The starting design was a 117-residue nanobody directed at a bacterial glycolate utilization protein.

Target sequence: MTIKLDMAQAMIEKARAHAVTIGLAINIAVVDGGGHLVAFARMDGSILGSIEIALAKAKTSVLFNGPSENLWEFCKPGGAAPATEYTNGGLIPYAGGLPMHDDSGTLIGAIGVSGGMPVQDGEVARIALGKETR

Starting nanobody: QVQLQESGGGLVQPGGSLRLSCAASGSTSSIRNMGWYRQAPGKQRELVAAIATSGDTAYADSVKGRFTISRDNAKNTVYLQMNSLKPEDTAVYYCTAVTSPLGQRYWGQGTQVTVSS

Co-folded model of the target and the binder:
């Protein structure tokens, strides 16, 4: 199963609405299971540099089948896999990327959020996927 | 510091309309968004609507199509137009603002809206 455009757009709308309520202007990317772009939104007033960061967070998350922040343990100083973040056209080893799985547990894509502090970006990503932060 | 002053609450019959206003003062250049939350007796405070300085808006599902948030940037004032009011809209409505850089949220004192037949 692959992520469909209507699902991606619904998640982007949830992310956008939540960002408005917490006072953020963000960039939101949704990629399929191969890391190819399905949908993207740039909120008005967002930081332009976070466009590529949102895309890279989604890519990181799908390629490593996990939250984008999980990569930090490997590429940090003293980690087992230095320079990993320079591969694949650039990866982002901090919060804001989350993988998406279907009901059977199959990886079908990822979302990437950027424009606030990484913890805020992660909160928005969780809300978009229906993963409450309460 | 941001201070928020609500007005426009009151008693209205089901199907009626009210317009709430909220004026911000103090460090208003730091405001990233303004909005409205509401709290009915015995319930948690919940989002009603929010508007960013860009004009982008968000609404709770329960009010979509009935309520409209707008802002007057020159007056640092946000409005909530509430149409087709229902008894379940009865609550204290709180104005809120979120500021830079830390995302601090400020609250007004609240204004009562009562929808009763």
């Amino acid at each position: 199963m692959t992520i469909k455009l209507d699902m991606a757009q619904a998640m982007i709308e949830k992310a956008r609405a939540h960002a408005v309520t917490i006072g953020l202007a963000i960039n939101i990317a949704v990629v399929d299971g191969g890391g190819h772009l399905v949908a993207f939104a740039r909120m008005d007033g967002s930081i332009l540099g976070s466009i590529e960061i949102a895309l890279a967070k989604a890519k990181t998350s799908v390629l490593f089948n996990g939250p984008s922040e999980n990569l930090w343990e490997f590429c940090k100083p003293g980690g087992a896999a230095p320079a990993t973040e320079y591969t694949n056209g650039g990866l982002i080893p901090y919060a804001g990327g989350l993988p998406m799985h279907d009901d059977s547990g199959t990886l079908i894509g990822a979302i990437g959020v950027s424009g606030g502090m990484p913890v805020q970006d992660g909160e928005v990503a969780r809300i978009a996927l229906g993963k409450e932060t309460r | 510091q941001v201070q928020l002053q609500e007005s426009g609450g009151g008693l209205v019959q089901p199907g009626g309309s009210l317009r709430l206003s909220c004026a911000a003062s103090g460090s208003t250049s730091s405001i990233r968004n303004m909005g409205w939350y509401r709290q009915a007796p015995g319930k948690q405070r919940e989002l009603v609507a929010a508007i960013a300085t860009s004009g982008d808006t968000a609404y709770a599902d329960s009010v979509k199509g009935r309520f409209t948030i707008s802002r007057d940037n020159a007056k640092n004032t946000v409005y909530l137009q509430m149409n087709s009011l229902k008894p379940e809209d009865t609550a204290v409505y709180y104005c809120t603002a979120v500021t830079s850089p830390l995302g601090q949220r400020y609250w007004g004192q609240g204004t009562q809206v009562t929808v009763s037949s």

Numbering runs sequentially along each chain and follows no antibody scheme. All structures and effects described here came from computation, not from experiment.

The nanobody sat against the end of a target helix and the loop after it. In CDR2, D56 formed a salt bridge with target R16 and rested on target V20, the T57 backbone hydrogen-bonded to target R16, and A58 lay against target A17 and V20. Framework L47 and CDR2 A50 met target T21. In CDR1, R32 and N33 covered target G23, and N33 hydrogen-bonded to the backbone of target V20 and T21. R105 in CDR3 also bonded to that T21 backbone.

Each mutant was made from the best design so far, called the template, and compared with it.

## Mutant 1: S54G

Binding-wise, the S54G variant was predicted to be severely impaired. S54 in CDR2 had only grazed target D44, yet with glycine the nanobody could not be placed reliably. So faint a contact does not explain the loss, though glycine may have made the loop too flexible. The starting design remained the template.

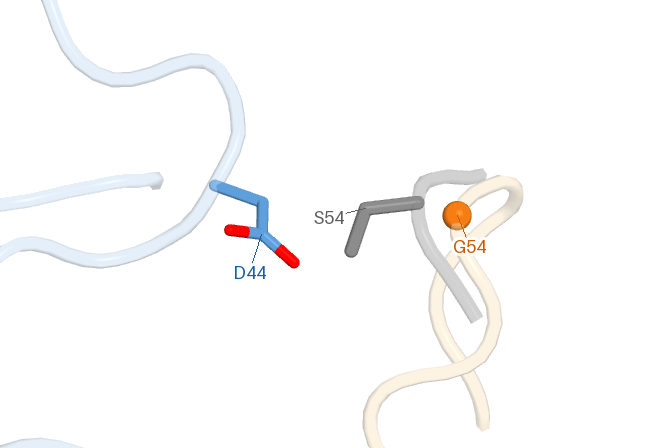
S54G near target D44, with the old side chain in gray, the new one in orange and target residues in blue. Dashes in these pictures mark polar contacts in a single prediction; some don't hold up in repeat predictions, and the text doesn't count them.

## Mutant 2: T99V

The binder bearing T99V was predicted to engage the target about as tightly as the template did. Valine replaces threonine's hydroxyl with a methyl group, and neither residue made lasting contact from this CDR3 position. Binder N33 lost its packing against target G23 at no evident cost. The mutation was not kept.

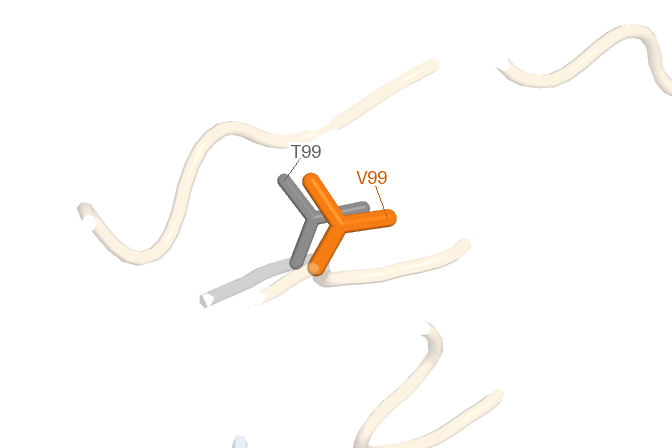
T99V, with no target residue close enough to be drawn.

## Mutant 3: R105F

When R105F was introduced into the template, predicted binding declined sharply. The CDR3 arginine had hydrogen-bonded to the backbone of target T21, whereas phenylalanine only brushed that residue. Carbonyls at the end of a helix often lack partners, so a long, positively charged donor probably suited this spot. R105 stayed.

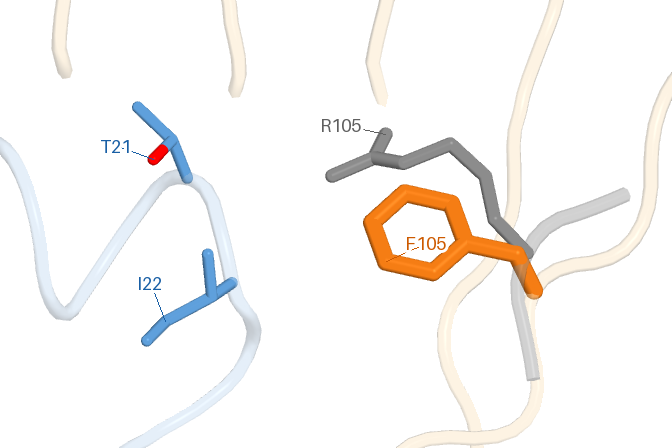
R105F beside target T21 and I22.

## Mutant 4: N33A

In the model, N33A rendered the binder more potent at binding the target. Alanine gave up the asparagine's hydrogen bonds to the backbone of target V20 and T21, keeping only light contact with target V20 and G23. The contacts do not explain the gain, but they suggest that those bonds were dispensable. This mutant became the template.

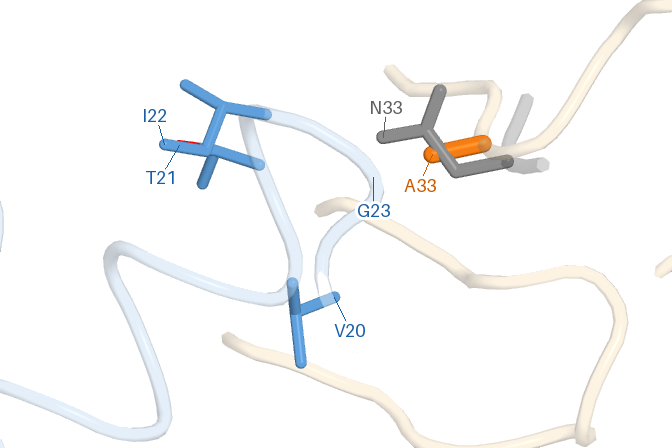
N33A beside target V20, T21, I22 and G23.

## Mutant 5: A33S/V98L/P101I

The A33S/V98L/P101I variant was predicted to be greatly impaired in binding. In the template, A33 had lightly met target V20 and G23, while in CDR3, V98 had rested on target I22 and P101 had made no stable contact. The mutant had no dependable binding position, and this comparison could not single out a cause. All three mutations were dropped.

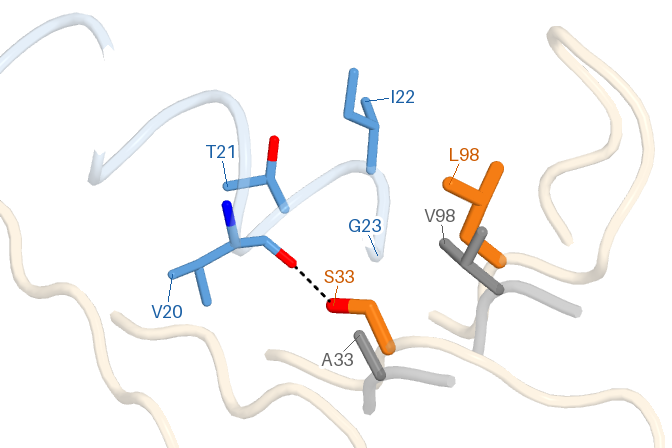
The A33S and V98L mutations near target V20, T21, I22 and G23.

## Mutant 6: D56Y

The binder bearing D56Y was expected to engage the target less tightly than the template did. Tyrosine kept the contact with target V20, reached target M43 and D44, and hydrogen-bonded to D44, including its backbone. However, the salt bridge to target R16 was gone. The charge pair was apparently worth more than the new contacts, and D56 was retained.

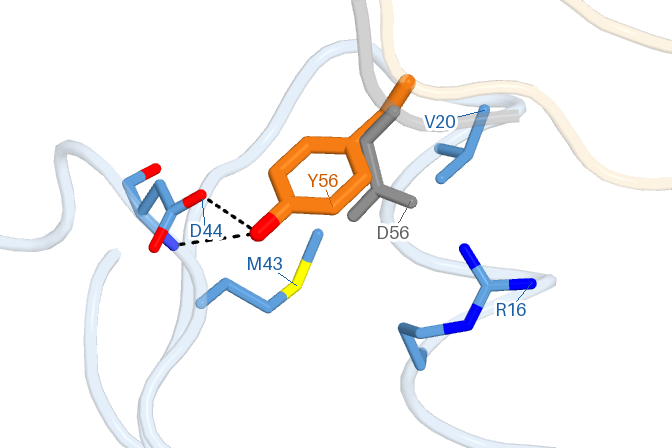
D56Y among target R16, V20, M43 and D44.

## Mutant 7: V98L

With V98L alone introduced into the template, computed binding fell steeply. Leucine still lay against target I22, but binder D56 lost both target R16 and V20 and came close to the like-charged target D44. The longer side chain may have shifted the whole nanobody, and could by itself have accounted for mutant 5. V98 stayed.

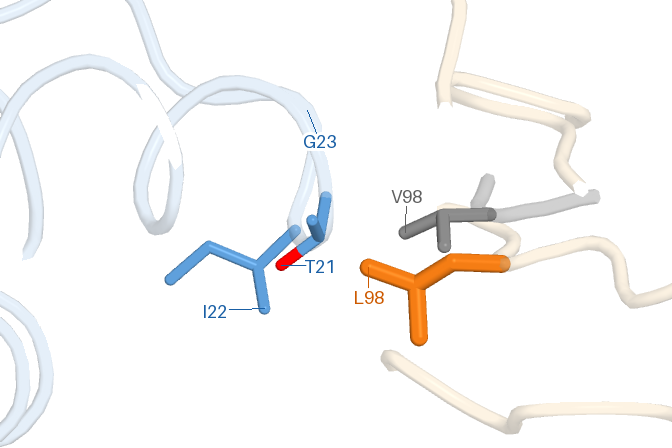
V98L beside target T21, I22 and G23.

## Mutant 8: A33L

A33L was predicted to render the binder far less potent at binding the target. Where alanine had skimmed target V20 and G23, leucine left no trustworthy model of the complex. Asparagine, of similar size, had fitted here, so the likely trouble was a bulky nonpolar fork facing polar backbone. The template kept A33.

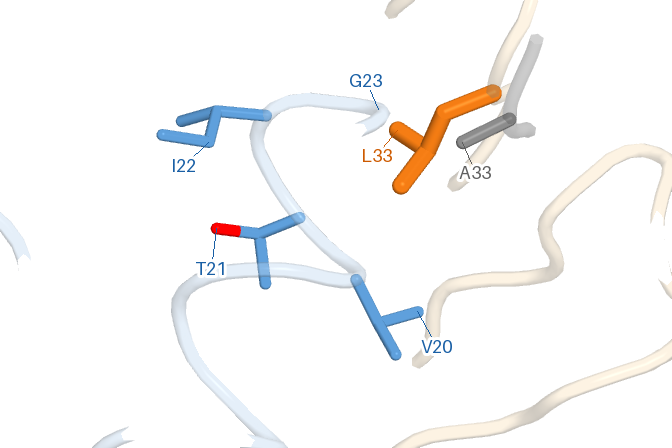
A33L beside target V20, T21, I22 and G23.

## Mutant 9: A52L

Binding-wise, the A52L variant was improved in the prediction. Alanine in CDR2 had hardly reached target V20, whereas leucine settled against both target V20 and G23. Glycine has no side chain, so leucine plausibly filled the room above it while covering the nonpolar valine. This mutant became the template.

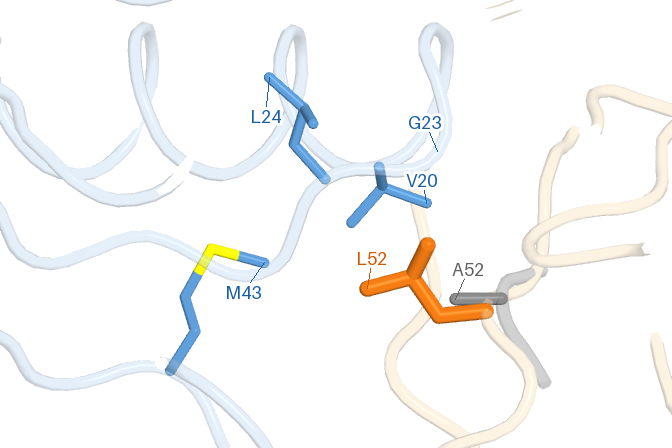
A52L among target V20, G23, L24 and M43.

## Mutant 10: L52Y

The binder bearing L52Y was modelled as engaging the target far less tightly than the template did. Leucine had fitted against target V20 and G23, but with tyrosine no reliable arrangement emerged. The long, rigid ring probably could not fit the same space. L52 was retained.

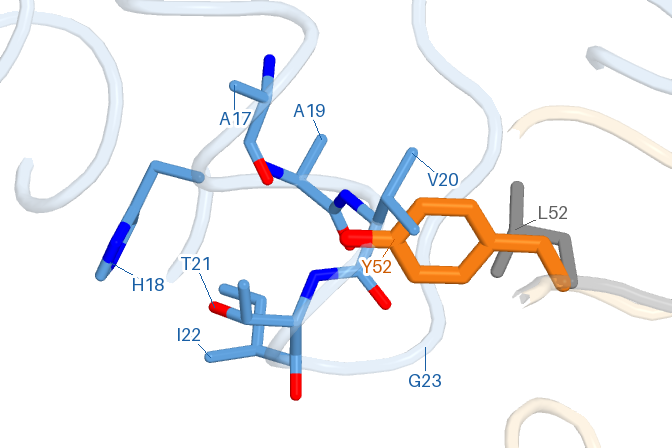
L52Y laid onto the earlier design's pose, beside target residues A17 through G23.

## Mutant 11: A33N/T99V/G103Y

When A33N/T99V/G103Y was introduced into the template, predicted binding improved. N33 regained its hydrogen bonds to the backbone of target V20 and T21 and its contact with target G23. V99 stayed clear of the target. In CDR3, G103 had scarcely met target Q120, whereas tyrosine lay against both Q120 and target L24. Elsewhere, binder R32 gained a hydrogen bond to the target G23 backbone, A50 met target V20, and D56 pressed closer to target R16.

The tyrosine's added surface was a plausible contributor, but no mutant isolated it, so the gain belonged to the set. All three mutations entered the template.

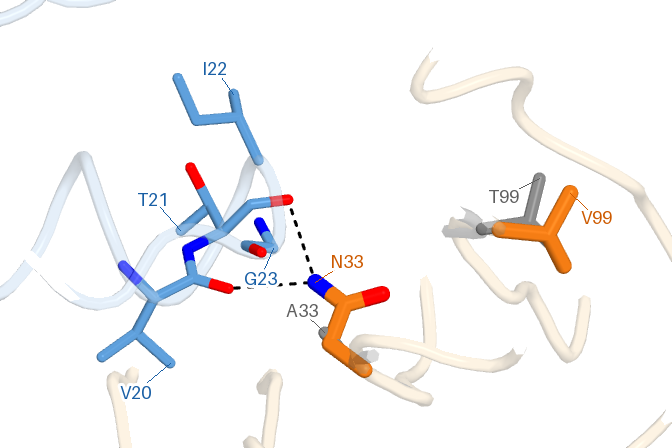
The A33N and T99V mutations, with target V20, T21, I22 and G23 drawn.

## Mutant 12: R32K

R32K left the binder about equally potent at binding the target, by prediction. Lysine still covered target G23 but lacked arginine's hydrogen bond to its backbone. Binder D56 also loosened against target R16, and Y103 left target Q120. These contacts seemed to matter little while a long, basic side chain remained at this CDR1 position. The template kept R32.

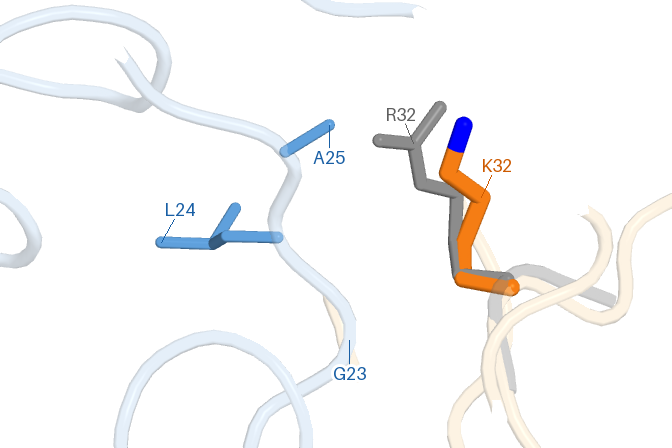
R32K beside target G23, L24 and A25.

## Mutant 13: T57S

The T57S variant was essentially unchanged in computed binding. This CDR2 residue bonded to target R16 through its own backbone, which serine did equally well. Binder L52 gained contact with target A25, while D56 lost some packing against target R16. The mutation was not adopted.

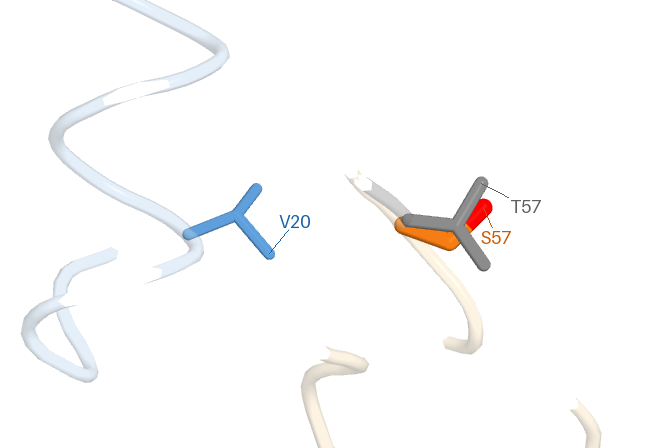
T57S near target V20.

## Mutant 14: T57R

The binder bearing T57R was predicted to engage the target about as tightly as the template did. Even this long, charged residue preserved the backbone hydrogen bond to target R16 and added no contact. Together with mutant 13, this suggested that the side chain had little role in the interface. T57 stayed.

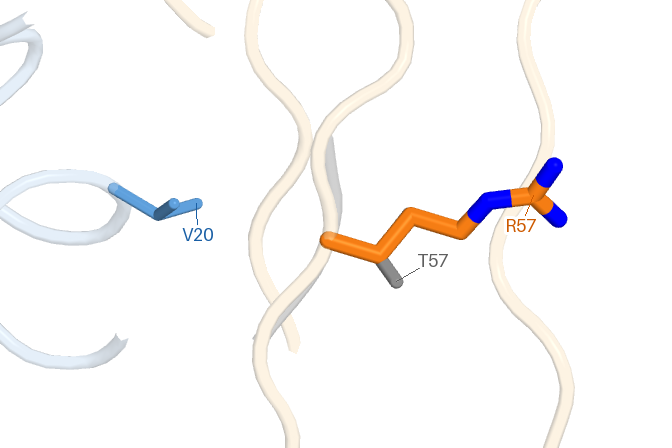
T57R near target V20.

## Mutant 15: L52F

When L52F was introduced into the template, modelled binding dropped greatly. Phenylalanine kept target G23 and reached target L24 and A25, but it left target V20, as did binder A50. With tyrosine also disfavored, the inference was that aromatic rings fit poorly here, and that reaching the loop could not replace covering the valine. L52 was kept.

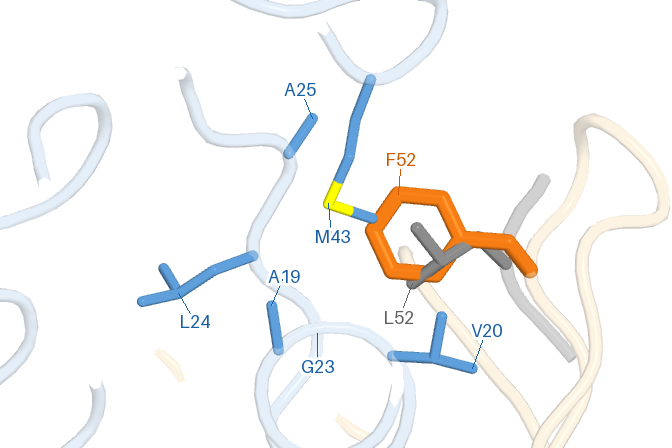
L52F among target A19, V20, G23, L24, A25 and M43.

## Mutant 16: A58V

A58V was expected to leave the binder about as potent as the template. Valine in CDR2 lay against target A17 and V20, just as alanine had. Binder S54 gained contact with target D44, and Y103 traded target Q120 for G23. Binder R32 lost its hydrogen bond to target G23, and A50 left target V20. The extra bulk seemed to be absorbed by small rearrangements, and the mutation was not kept.

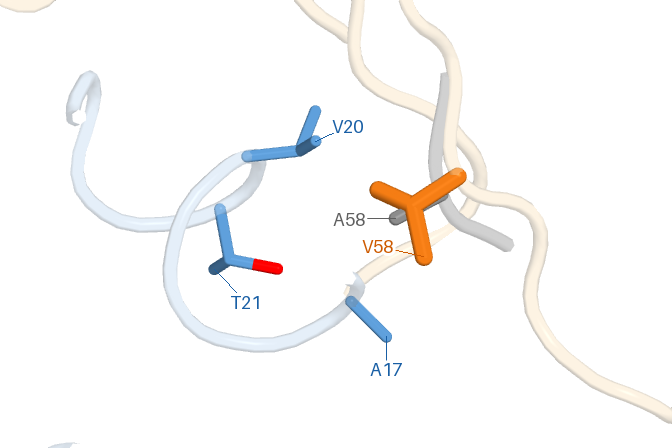
A58V beside target A17, V20 and T21.

## Mutant 17: I51D

Binding-wise, the I51D variant was predicted to be heavily impaired. I51 in CDR2 had only brushed target V20, yet aspartate left the complex without a credible pose. This isoleucine usually points into a nanobody's core, so a charge there may have disturbed the support for CDR2. The template was unchanged.

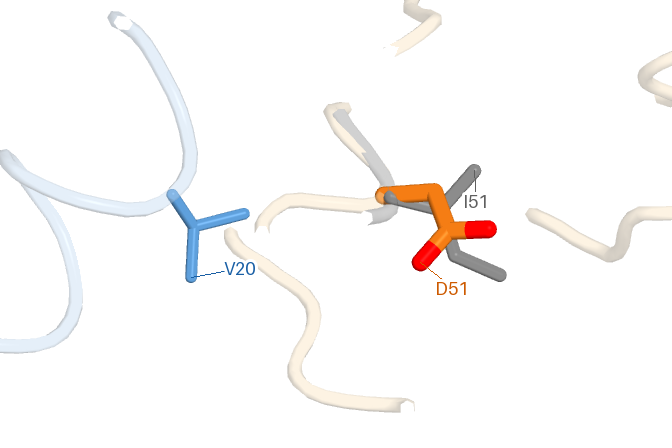
I51D laid onto the earlier design's pose, near target V20.

## The resulting design

The best design was mutant 11, which differed from the start by A52L/T99V/G103Y, position 33 having returned to asparagine. It was predicted to bind far better than the starting design, with a confidently modelled interface.

Final sequence: QVQLQESGGGLVQPGGSLRLSCAASGSTSSIRNMGWYRQAPGKQRELVAAILTSGDTAYADSVKGRFTISRDNAKNTVYLQMNSLKPEDTAVYYCTAVVSPLYQRYWGQGTQVTVSS

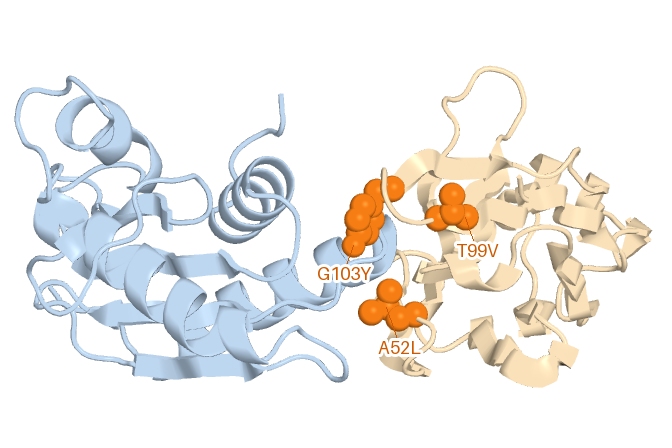
The final complex, with the target in pale blue, the binder in pale orange and side chains that differ from the start as orange spheres.

## What this target wants

The predictions favored a close nonpolar fit around the end of the target helix. On the binder, that meant leucine at 52 over target V20 and G23, valine at 98 against target I22, and alanine or valine at 58, with L47 and A50 meeting target T21. They also favored two charged anchors, aspartate at 56 paired with target R16 and arginine at 105 bonded to the target T21 backbone.

Tyrosine at binder position 103, reaching target L24 and Q120, belonged to the best combination but was never tested alone. Position 33 accommodated alanine or asparagine, position 32 took arginine or lysine, and positions 57 and 99 tolerated the changes tried.

The predictions disfavored aromatic rings at binder position 52, leucine at 33 or 98, and aromatic replacement of either charged anchor. They also disfavored glycine at 54 and aspartate at 51, where residues with little direct contact may have held CDR2 in shape.